# Mutating an antibody Fv against a Psychrobacter endoribonuclease

The target is an endoribonuclease from an unclassified Psychrobacter: MVLTPIQRQLLPLILNLAQLFLGDGGPYPFSEAVRVGNTLYMSGQIGIKDGKLVKGGIDAETKQTLDNIQNTLSKYGYQKSDLIKCTAMLADMDDFDDFNKAYKMELSKPYPARSAFGVSELAAGASVEIECIAAK

The starting Fv, numbered sequentially along each chain (H: heavy, L: light; target residues take no prefix): VH: QVQLVQSGAEVKKPGASVKVSCKASGYTFSSYSMSWVRQAPGQGLEWMGVILANGRTKYAQKLQGRVTMTTDTSTSTAYMELRSLRSDDTAVYYCARQEKKVMDVWGQGTTVTVSS VL: DIQMTQSPSSLSASVGDRVTITCRASEDIKEKLSWYQQKPGKAPKLLIYAASTLQTGVPSRFSGSGSGTDFTLTISSLQPEDFATYYCQQYLEGYTFGQGTKLEIK

Predicted structure:
Amino acid sequence: MVLTPIQRQLLPLILNLAQLFLGDGGPYPFSEAVRVGNTLYMSGQIGIKDGKLVKGGIDAETKQTLDNIQNTLSKYGYQKSDLIKCTAMLADMDDFDDFNKAYKMELSKPYPARSAFGVSELAAGASVEIECIAAK
Amino acid sequence: QVQLVQSGAEVKKPGASVKVSCKASGYTFSSYSMSWVRQAPGQGLEWMGVILANGRTKYAQKLQGRVTMTTDTSTSTAYMELRSLRSDDTAVYYCARQEKKVMDVWGQGTTVTVSS
Amino acid sequence: DIQMTQSPSSLSASVGDRVTITCRASEDIKEKLSWYQQKPGKAPKLLIYAASTLQTGVPSRFSGSGSGTDFTLTISSLQPEDFATYYCQQYLEGYTFGQGTKLEIK
Repeated sequence: MVLTPIQRQLLPLILNLAQLFLGDGGPYPFSEAVRVGNTLYMSGQIGIKDGKLVKGGIDAETKQTLDNIQNTLSKYGYQKSDLIKCTAMLADMDDFDDFNKAYKMELSKPYPARSAFGVSELAAGASVEIECIAAK
Repeated sequence: QVQLVQSGAEVKKPGASVKVSCKASGYTFSSYSMSWVRQAPGQGLEWMGVILANGRTKYAQKLQGRVTMTTDTSTSTAYMELRSLRSDDTAVYYCARQEKKVMDVWGQGTTVTVSS
Repeated sequence: DIQMTQSPSSLSASVGDRVTITCRASEDIKEKLSWYQQKPGKAPKLLIYAASTLQTGVPSRFSGSGSGTDFTLTISSLQPEDFATYYCQQYLEGYTFGQGTKLEIK
């Protein structure tokens, strides 16, 4: 269907104002991401691959978590370089240095803004969960 | 000076429970995790579990459901309770302070004997 | 579950000898390996962590090497107080000890 001249002029404004709820969480009550204008708000990710938490401790889980974030970014037209803010949640703060090592290996400068802190427990017994925001 | 002092030896019958204490001194107790390790007579070391500085516990799968690890920050004391004791639970039980997942300071050990 | 296998199970040596004990992980554990010494009737004592880092107060004749799956503890010149059982432990995921290596006087 071809857009009218007025629809062509308003479409960029409507898309910039719209909230786009992206991805079905399946049995879970959350979207994979929500886009508002050029900003993508992603649900938190843990180091699950093929329905199972990866083996190898904080190093493997951090790598897989960031791979899962990359998959969501790619699915909705973003890249890791578009990340502007991430929140990292660790089940054990003794993992912090090893987490940072793996995190640095998976990202490039400039790094997104970040908060990192300890929590009592994460879903599926995960060692780390990362929630990120991307913008173009 | 960092020191861990454990409670004395215990003799128990099968089916009973034991609670071993581990009193810490010389460091900020609430900033470190505590592991428990046991050693049956003539055998190697077996990790039992850890209580993290934040109070969360992780137990060896073999002991899940029979072990409880707790702390009392006001007395700088860690506790390990093992329930439904069996003869193969006869061992020396150690507490060990963890720093970044490495057991750098150990208690003297507590002998627990389980016999009829 | 990551399994740790030590070799040999026991070893006889003389004071002054160079001794090597090995530890193999069933999976890549990076450098997340520690070594402990235990004398009869005593608690274990940490010697080495991160595969090769010497714990404070441990004599420099002790050294560790390796990464991935194969690790080595070396005592460069054996002393009388070094006769003990040695354990490796992985701490990448969970905490698994090797079965131990008993080092005896020849």

Every structure and binding outcome here comes from computation, not measurement.

## The heavy-chain loops and their light-chain neighbours

Q: Consider H:R56V/H:Q98R/H:K101H in round 1. Is it predicted to raise, lower or preserve binding?

A: To raise it, so this variant becomes the reference, the best design so far. H:Q98 has no stable contact, whereas H:R98 forms salt bridges with D92 and D94 and rests against D94. H:H101 trades the lysine's bridges to D92 and D95 for a hydrogen bond to D95, plus packing and a backbone hydrogen bond with D94. H:V56 lies against S120, giving up the arginine's bond to that backbone and its bridge to E121. Elsewhere, H:K58 gains a hydrogen bond to the A91 backbone, and L:E31 no longer sits near the like-charged D98. Engaging D94 plausibly helps, though no mutation is isolated.

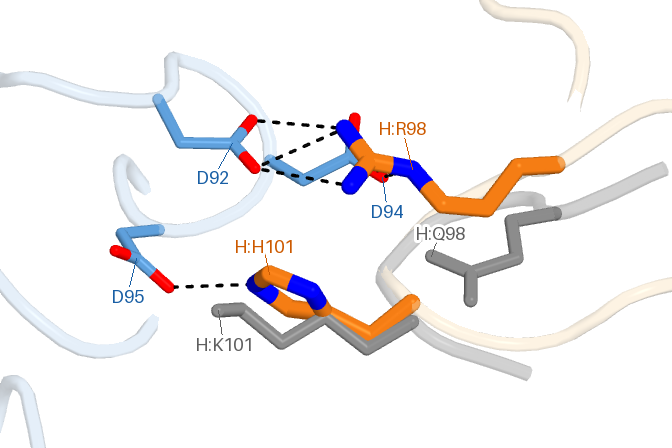
H:K101H and H:Q98R beside D92, D94 and D95, with old side chains gray, new ones orange and target residues blue. In every panel, a dashed line is a polar contact in that particular model; the text counts only contacts that most of the models share.

Q: Is round 2's H:L52S/H:K58F/H:E99D predicted to improve on the reference?

A: No, it is a large step backward, with no reliable bound pose. Serine offers less surface than H:L52 presents to D92, and phenylalanine cannot supply the side-chain hydrogen bond from H:K58 to A91. Either loss could matter, while H:E99 only grazes D94.

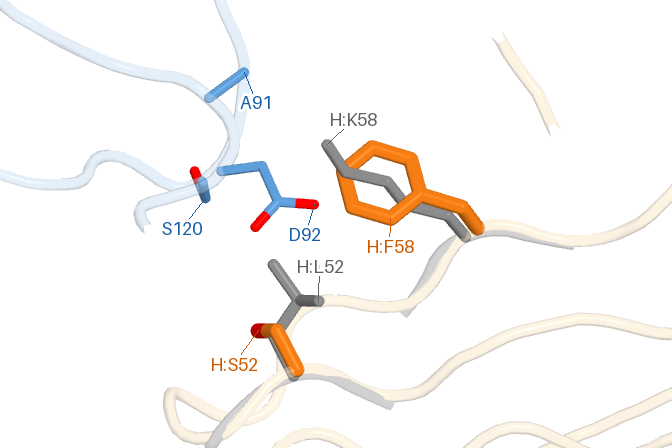
H:K58F and H:L52S, overlaid on the reference pose near A91, D92 and S120.

Q: In round 3, is H:K58H/L:E93Q favourable or unfavourable for modelled binding?

A: Strongly unfavourable, and the complex cannot be placed confidently. Histidine may be too short to reach the A91 backbone. L:E93 hydrogen-bonds to the G56 backbone but lies near the acidic E61. Glutamine could keep that bond without the repulsion, so suspicion leans toward H:K58H.

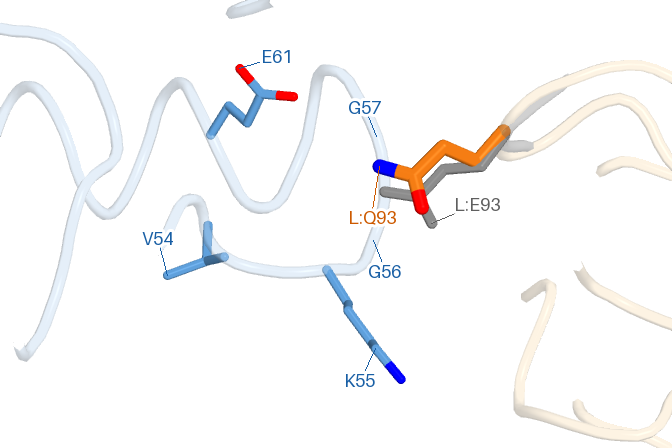
L:E93Q, overlaid on the reference pose near K55, G56, G57 and E61.

Q: Is round 4's H:R98I/L:E93L expected to increase affinity?

A: No, a large decrease is expected. No dependable pose emerges, but isoleucine cannot replace the arginine's salt bridges to D92 and D94, and a leucine side chain cannot hydrogen-bond to G56. Losing a positive charge among aspartates seems the likelier cost.

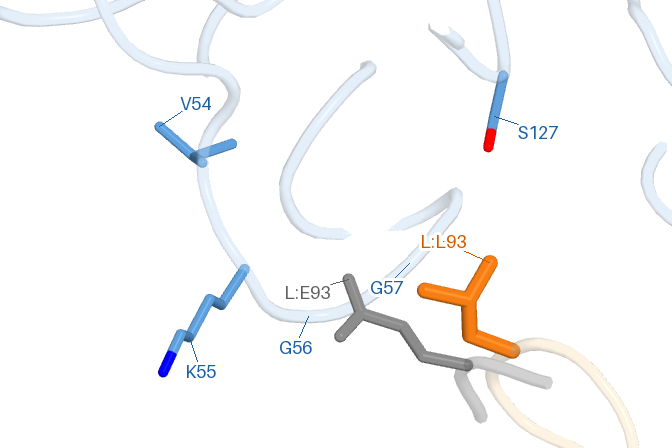
L:E93L, overlaid on the reference pose near V54, K55, G56 and G57.

Q: I'm deciding whether to order round 5's H:K100S/L:E31D. Is it predicted to bind better or worse than the reference?

A: Much worse, and its placement is uncertain. In the reference, H:K100 bonds through its backbone to D94 and forms a salt bridge with D97, which serine cannot do. L:E31 has no lasting contact, so the missing lysine probably matters more.

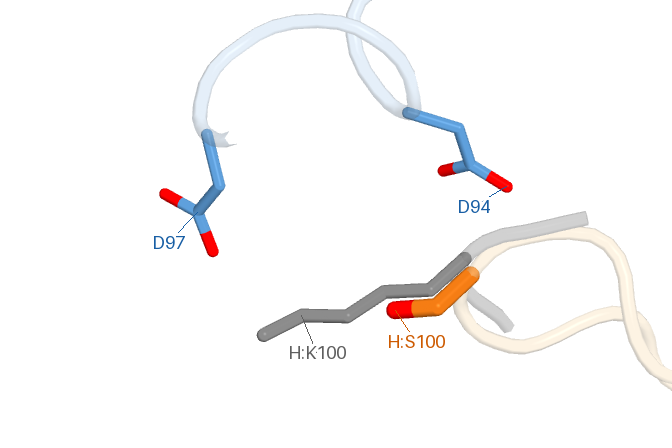
H:K100S, overlaid on the reference pose near D94 and D97.

## The G56 loop and the aspartates around D94

Q: Consider H:E99N/L:E93V in round 6. Does it raise, lower or preserve predicted binding?

A: It raises it, and both mutations enter the reference. H:N99 skims D94 as the glutamate does. L:V93 only brushes G56 and G57, losing both the hydrogen bond to G56 and the like-charge encounter with E61. Shedding negative charge near an acidic surface may outweigh the lost bond. L:E93 is evidently replaceable, which points further toward the heavy-chain mutations in rounds 3 and 4.

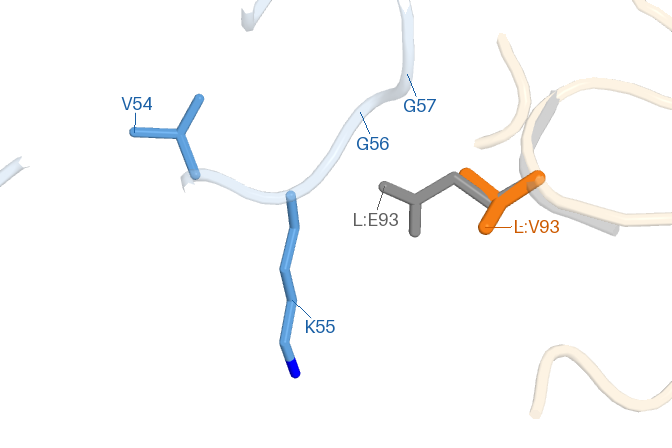
L:E93V beside V54, K55, G56 and G57.

Q: Would round 7's H:R98Q/L:L92G be a predicted improvement on the reference?

A: No, it falls far behind and yields no trustworthy pose. Glutamine lacks the charge that pairs H:R98 with D92 and D94, while glycine removes the side chain that L:L92 lays against G56. Both may contribute.

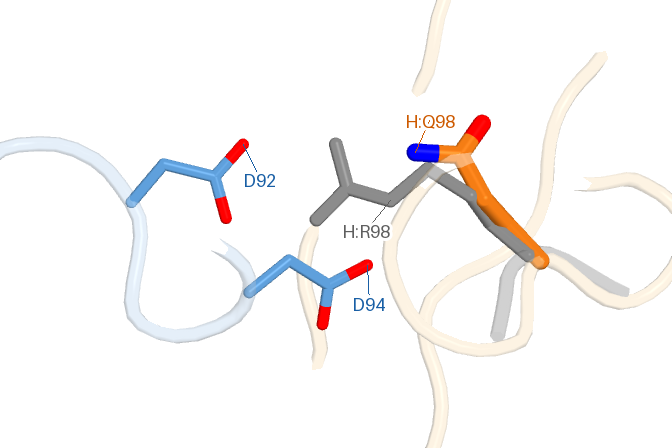
H:R98Q, overlaid on the reference pose near D92 and D94.

Q: Is round 8's H:H101D/L:K30R favourable or unfavourable for computed binding?

A: Very unfavourable, with the bound arrangement left unclear. H:H101 hydrogen-bonds with D94 and D95, which would probably repel an aspartate. Arginine keeps the charge of L:K30, which bridges to D59 but sits near the positive K63, so it looks the milder change.

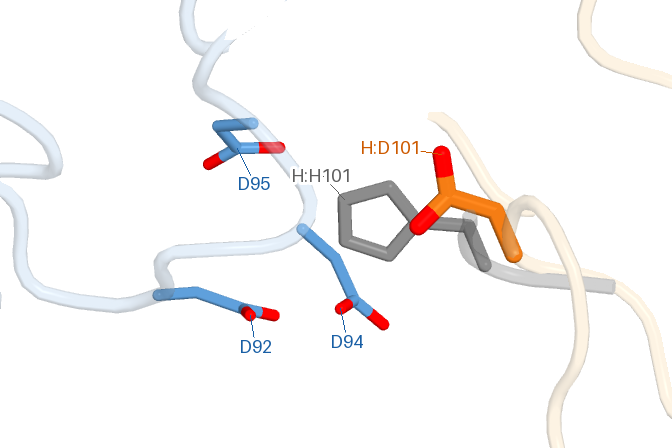
H:H101D beside D92, D94 and D95.

Q: Is H:R98N/L:V93E, in round 9, expected to increase affinity?

A: No, a steep decrease is expected. H:N98 hardly reaches D94, the salt bridges to D92 and D94 vanish, and H:K100 and H:H101 lose their backbone hydrogen bonds to D94. L:E93 regains its bond to G56, along with its closeness to E61. The wider losses suggest that the arginine helps seat CDR-H3 as a whole.

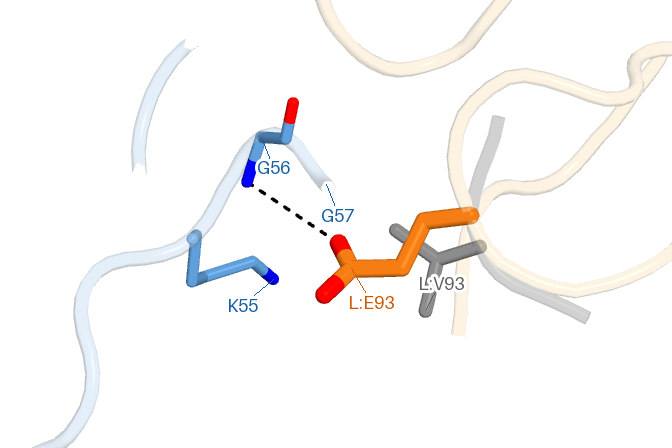
L:V93E beside K55, G56 and G57.

## The D59 helix and the rim around D92

Q: Suppose I order round 10's L:K30N/L:L92T. Should I expect better or worse binding than the reference?

A: Better, by prediction, and it becomes the reference. L:N30 replaces the salt bridge to D59 with a hydrogen bond and removes a positive charge near K63. L:K32 now bridges to D59 as well as D98, and L:T92 sits against G56 as the leucine does. Keeping D59 engaged with less repulsion may explain the gain, although the threonine could share the credit.

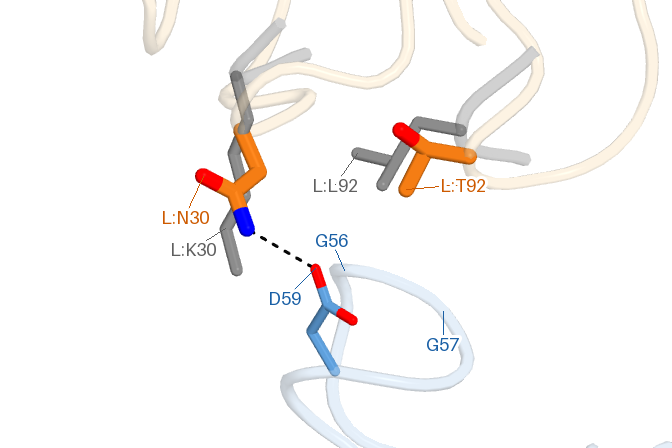
L:L92T and L:K30N beside G56, G57 and D59.

Q: Consider H:R98K/H:N99I/L:Y95A in round 11. Does modelled binding rise, fall or hold?

A: It falls. H:K98 keeps the salt bridges to D92 and D94 but lacks the arginine's packing against D94. H:I99 remains marginal at D94, and L:A95 loses the tyrosine's faint contact with D92. Charge alone may not replace arginine's flat guanidinium group, but the accompanying mutations cloud that reading.

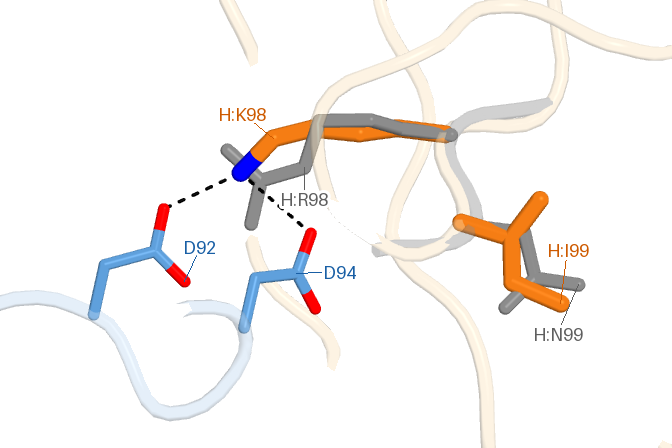
H:R98K and H:N99I beside D92 and D94.

Q: Is round 12's H:L52H/L:T92I/L:Y95H predicted to improve on the reference?

A: No, it is a major setback. H:H52 only grazes D92 where leucine fits against it, L:H95 makes no stable contact, and H:R98 stops packing against D94. L:I92 still meets G56. A disturbed fit around D92 and D94 is the likeliest cause.

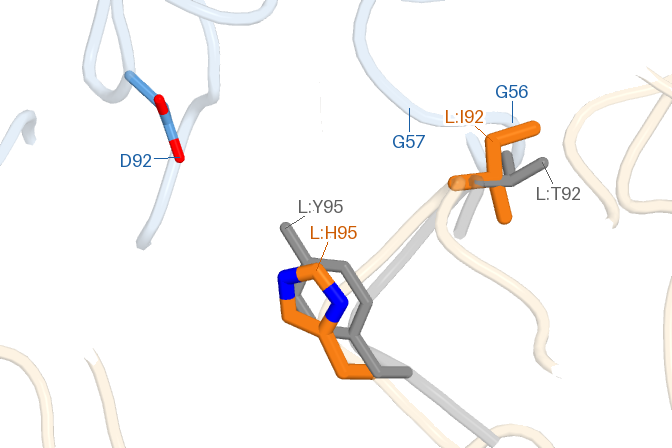
L:T92I and L:Y95H beside G56, G57 and D92.

Q: In round 13, is L:E27Q/L:Y95F favourable or unfavourable for predicted binding?

A: Unfavourable. L:Q27 brushes K55 just as the glutamate does, and L:F95 loses the slight touch on D92. These contacts explain little; the tyrosine hydroxyl or a weak attraction to K55 may matter.

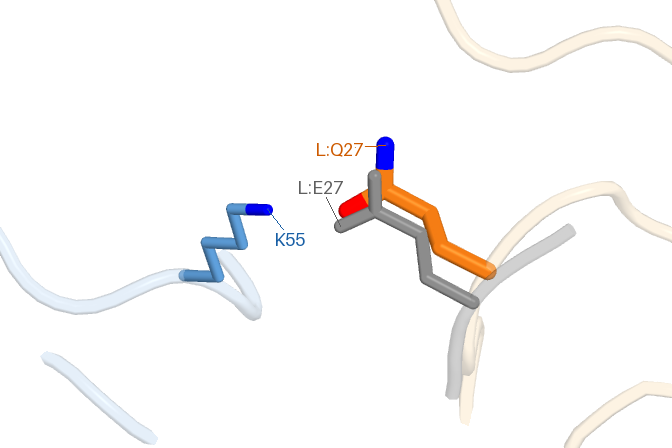
L:E27Q beside K55.

Q: Is round 14's H:L52I/L:Y95F expected to increase affinity?

A: No, a decrease is expected. H:I52, branched closer to its backbone than leucine, scarcely meets D92, and L:F95 again lacks a stable contact. Every variant replacing L:Y95 falls behind, though none changes it alone.

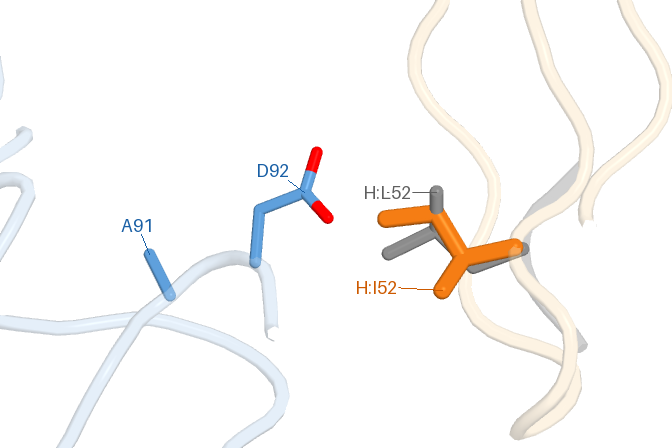
H:L52I beside A91 and D92.

## The whole interface

The best design is the round 10 reference, carrying H:R56V/H:Q98R/H:E99N/H:K101H/L:K30N/L:L92T/L:E93V. It is predicted to bind far better than the start, with moderate confidence in its modelled interface.

Its sequence: VH: QVQLVQSGAEVKKPGASVKVSCKASGYTFSSYSMSWVRQAPGQGLEWMGVILANGVTKYAQKLQGRVTMTTDTSTSTAYMELRSLRSDDTAVYYCARRNKHVMDVWGQGTTVTVSS VL: DIQMTQSPSSLSASVGDRVTITCRASEDINEKLSWYQQKPGKAPKLLIYAASTLQTGVPSRFSGSGSGTDFTLTISSLQPEDFATYYCQQYTVGYTFGQGTKLEIK

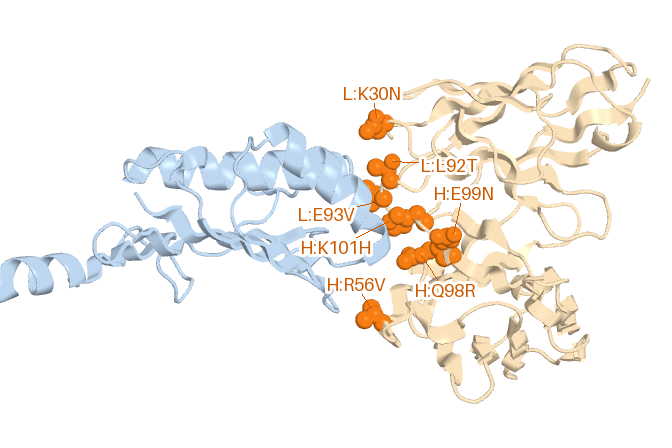
The final complex, with the target pale blue, the binder pale orange and side chains that differ from the start as orange spheres.

Against this acidic site, the predictions favour well-placed positive charges and hydrogen-bond donors. CDR-H3 appears to carry the interface, with arginine at H:98 for D92 and D94, lysine at H:100 for D97, and histidine at H:101 for D94 and D95. Around it, they favour leucine at H:52 against D92, valine at H:56 against S120, and a long donor, lysine, at H:58 for the A91 backbone. On the light chain, they favour L:K32 for D59 and D98, a neutral donor at L:30, a side chain at L:92 that reaches G56, uncharged L:93, and tyrosine at L:95.

They disfavour acidic residues facing the aspartates at H:99 or H:101, loss of charge at H:98 or H:100, and looser packing around D92. Because every round combines mutations, each single-position preference remains an inference.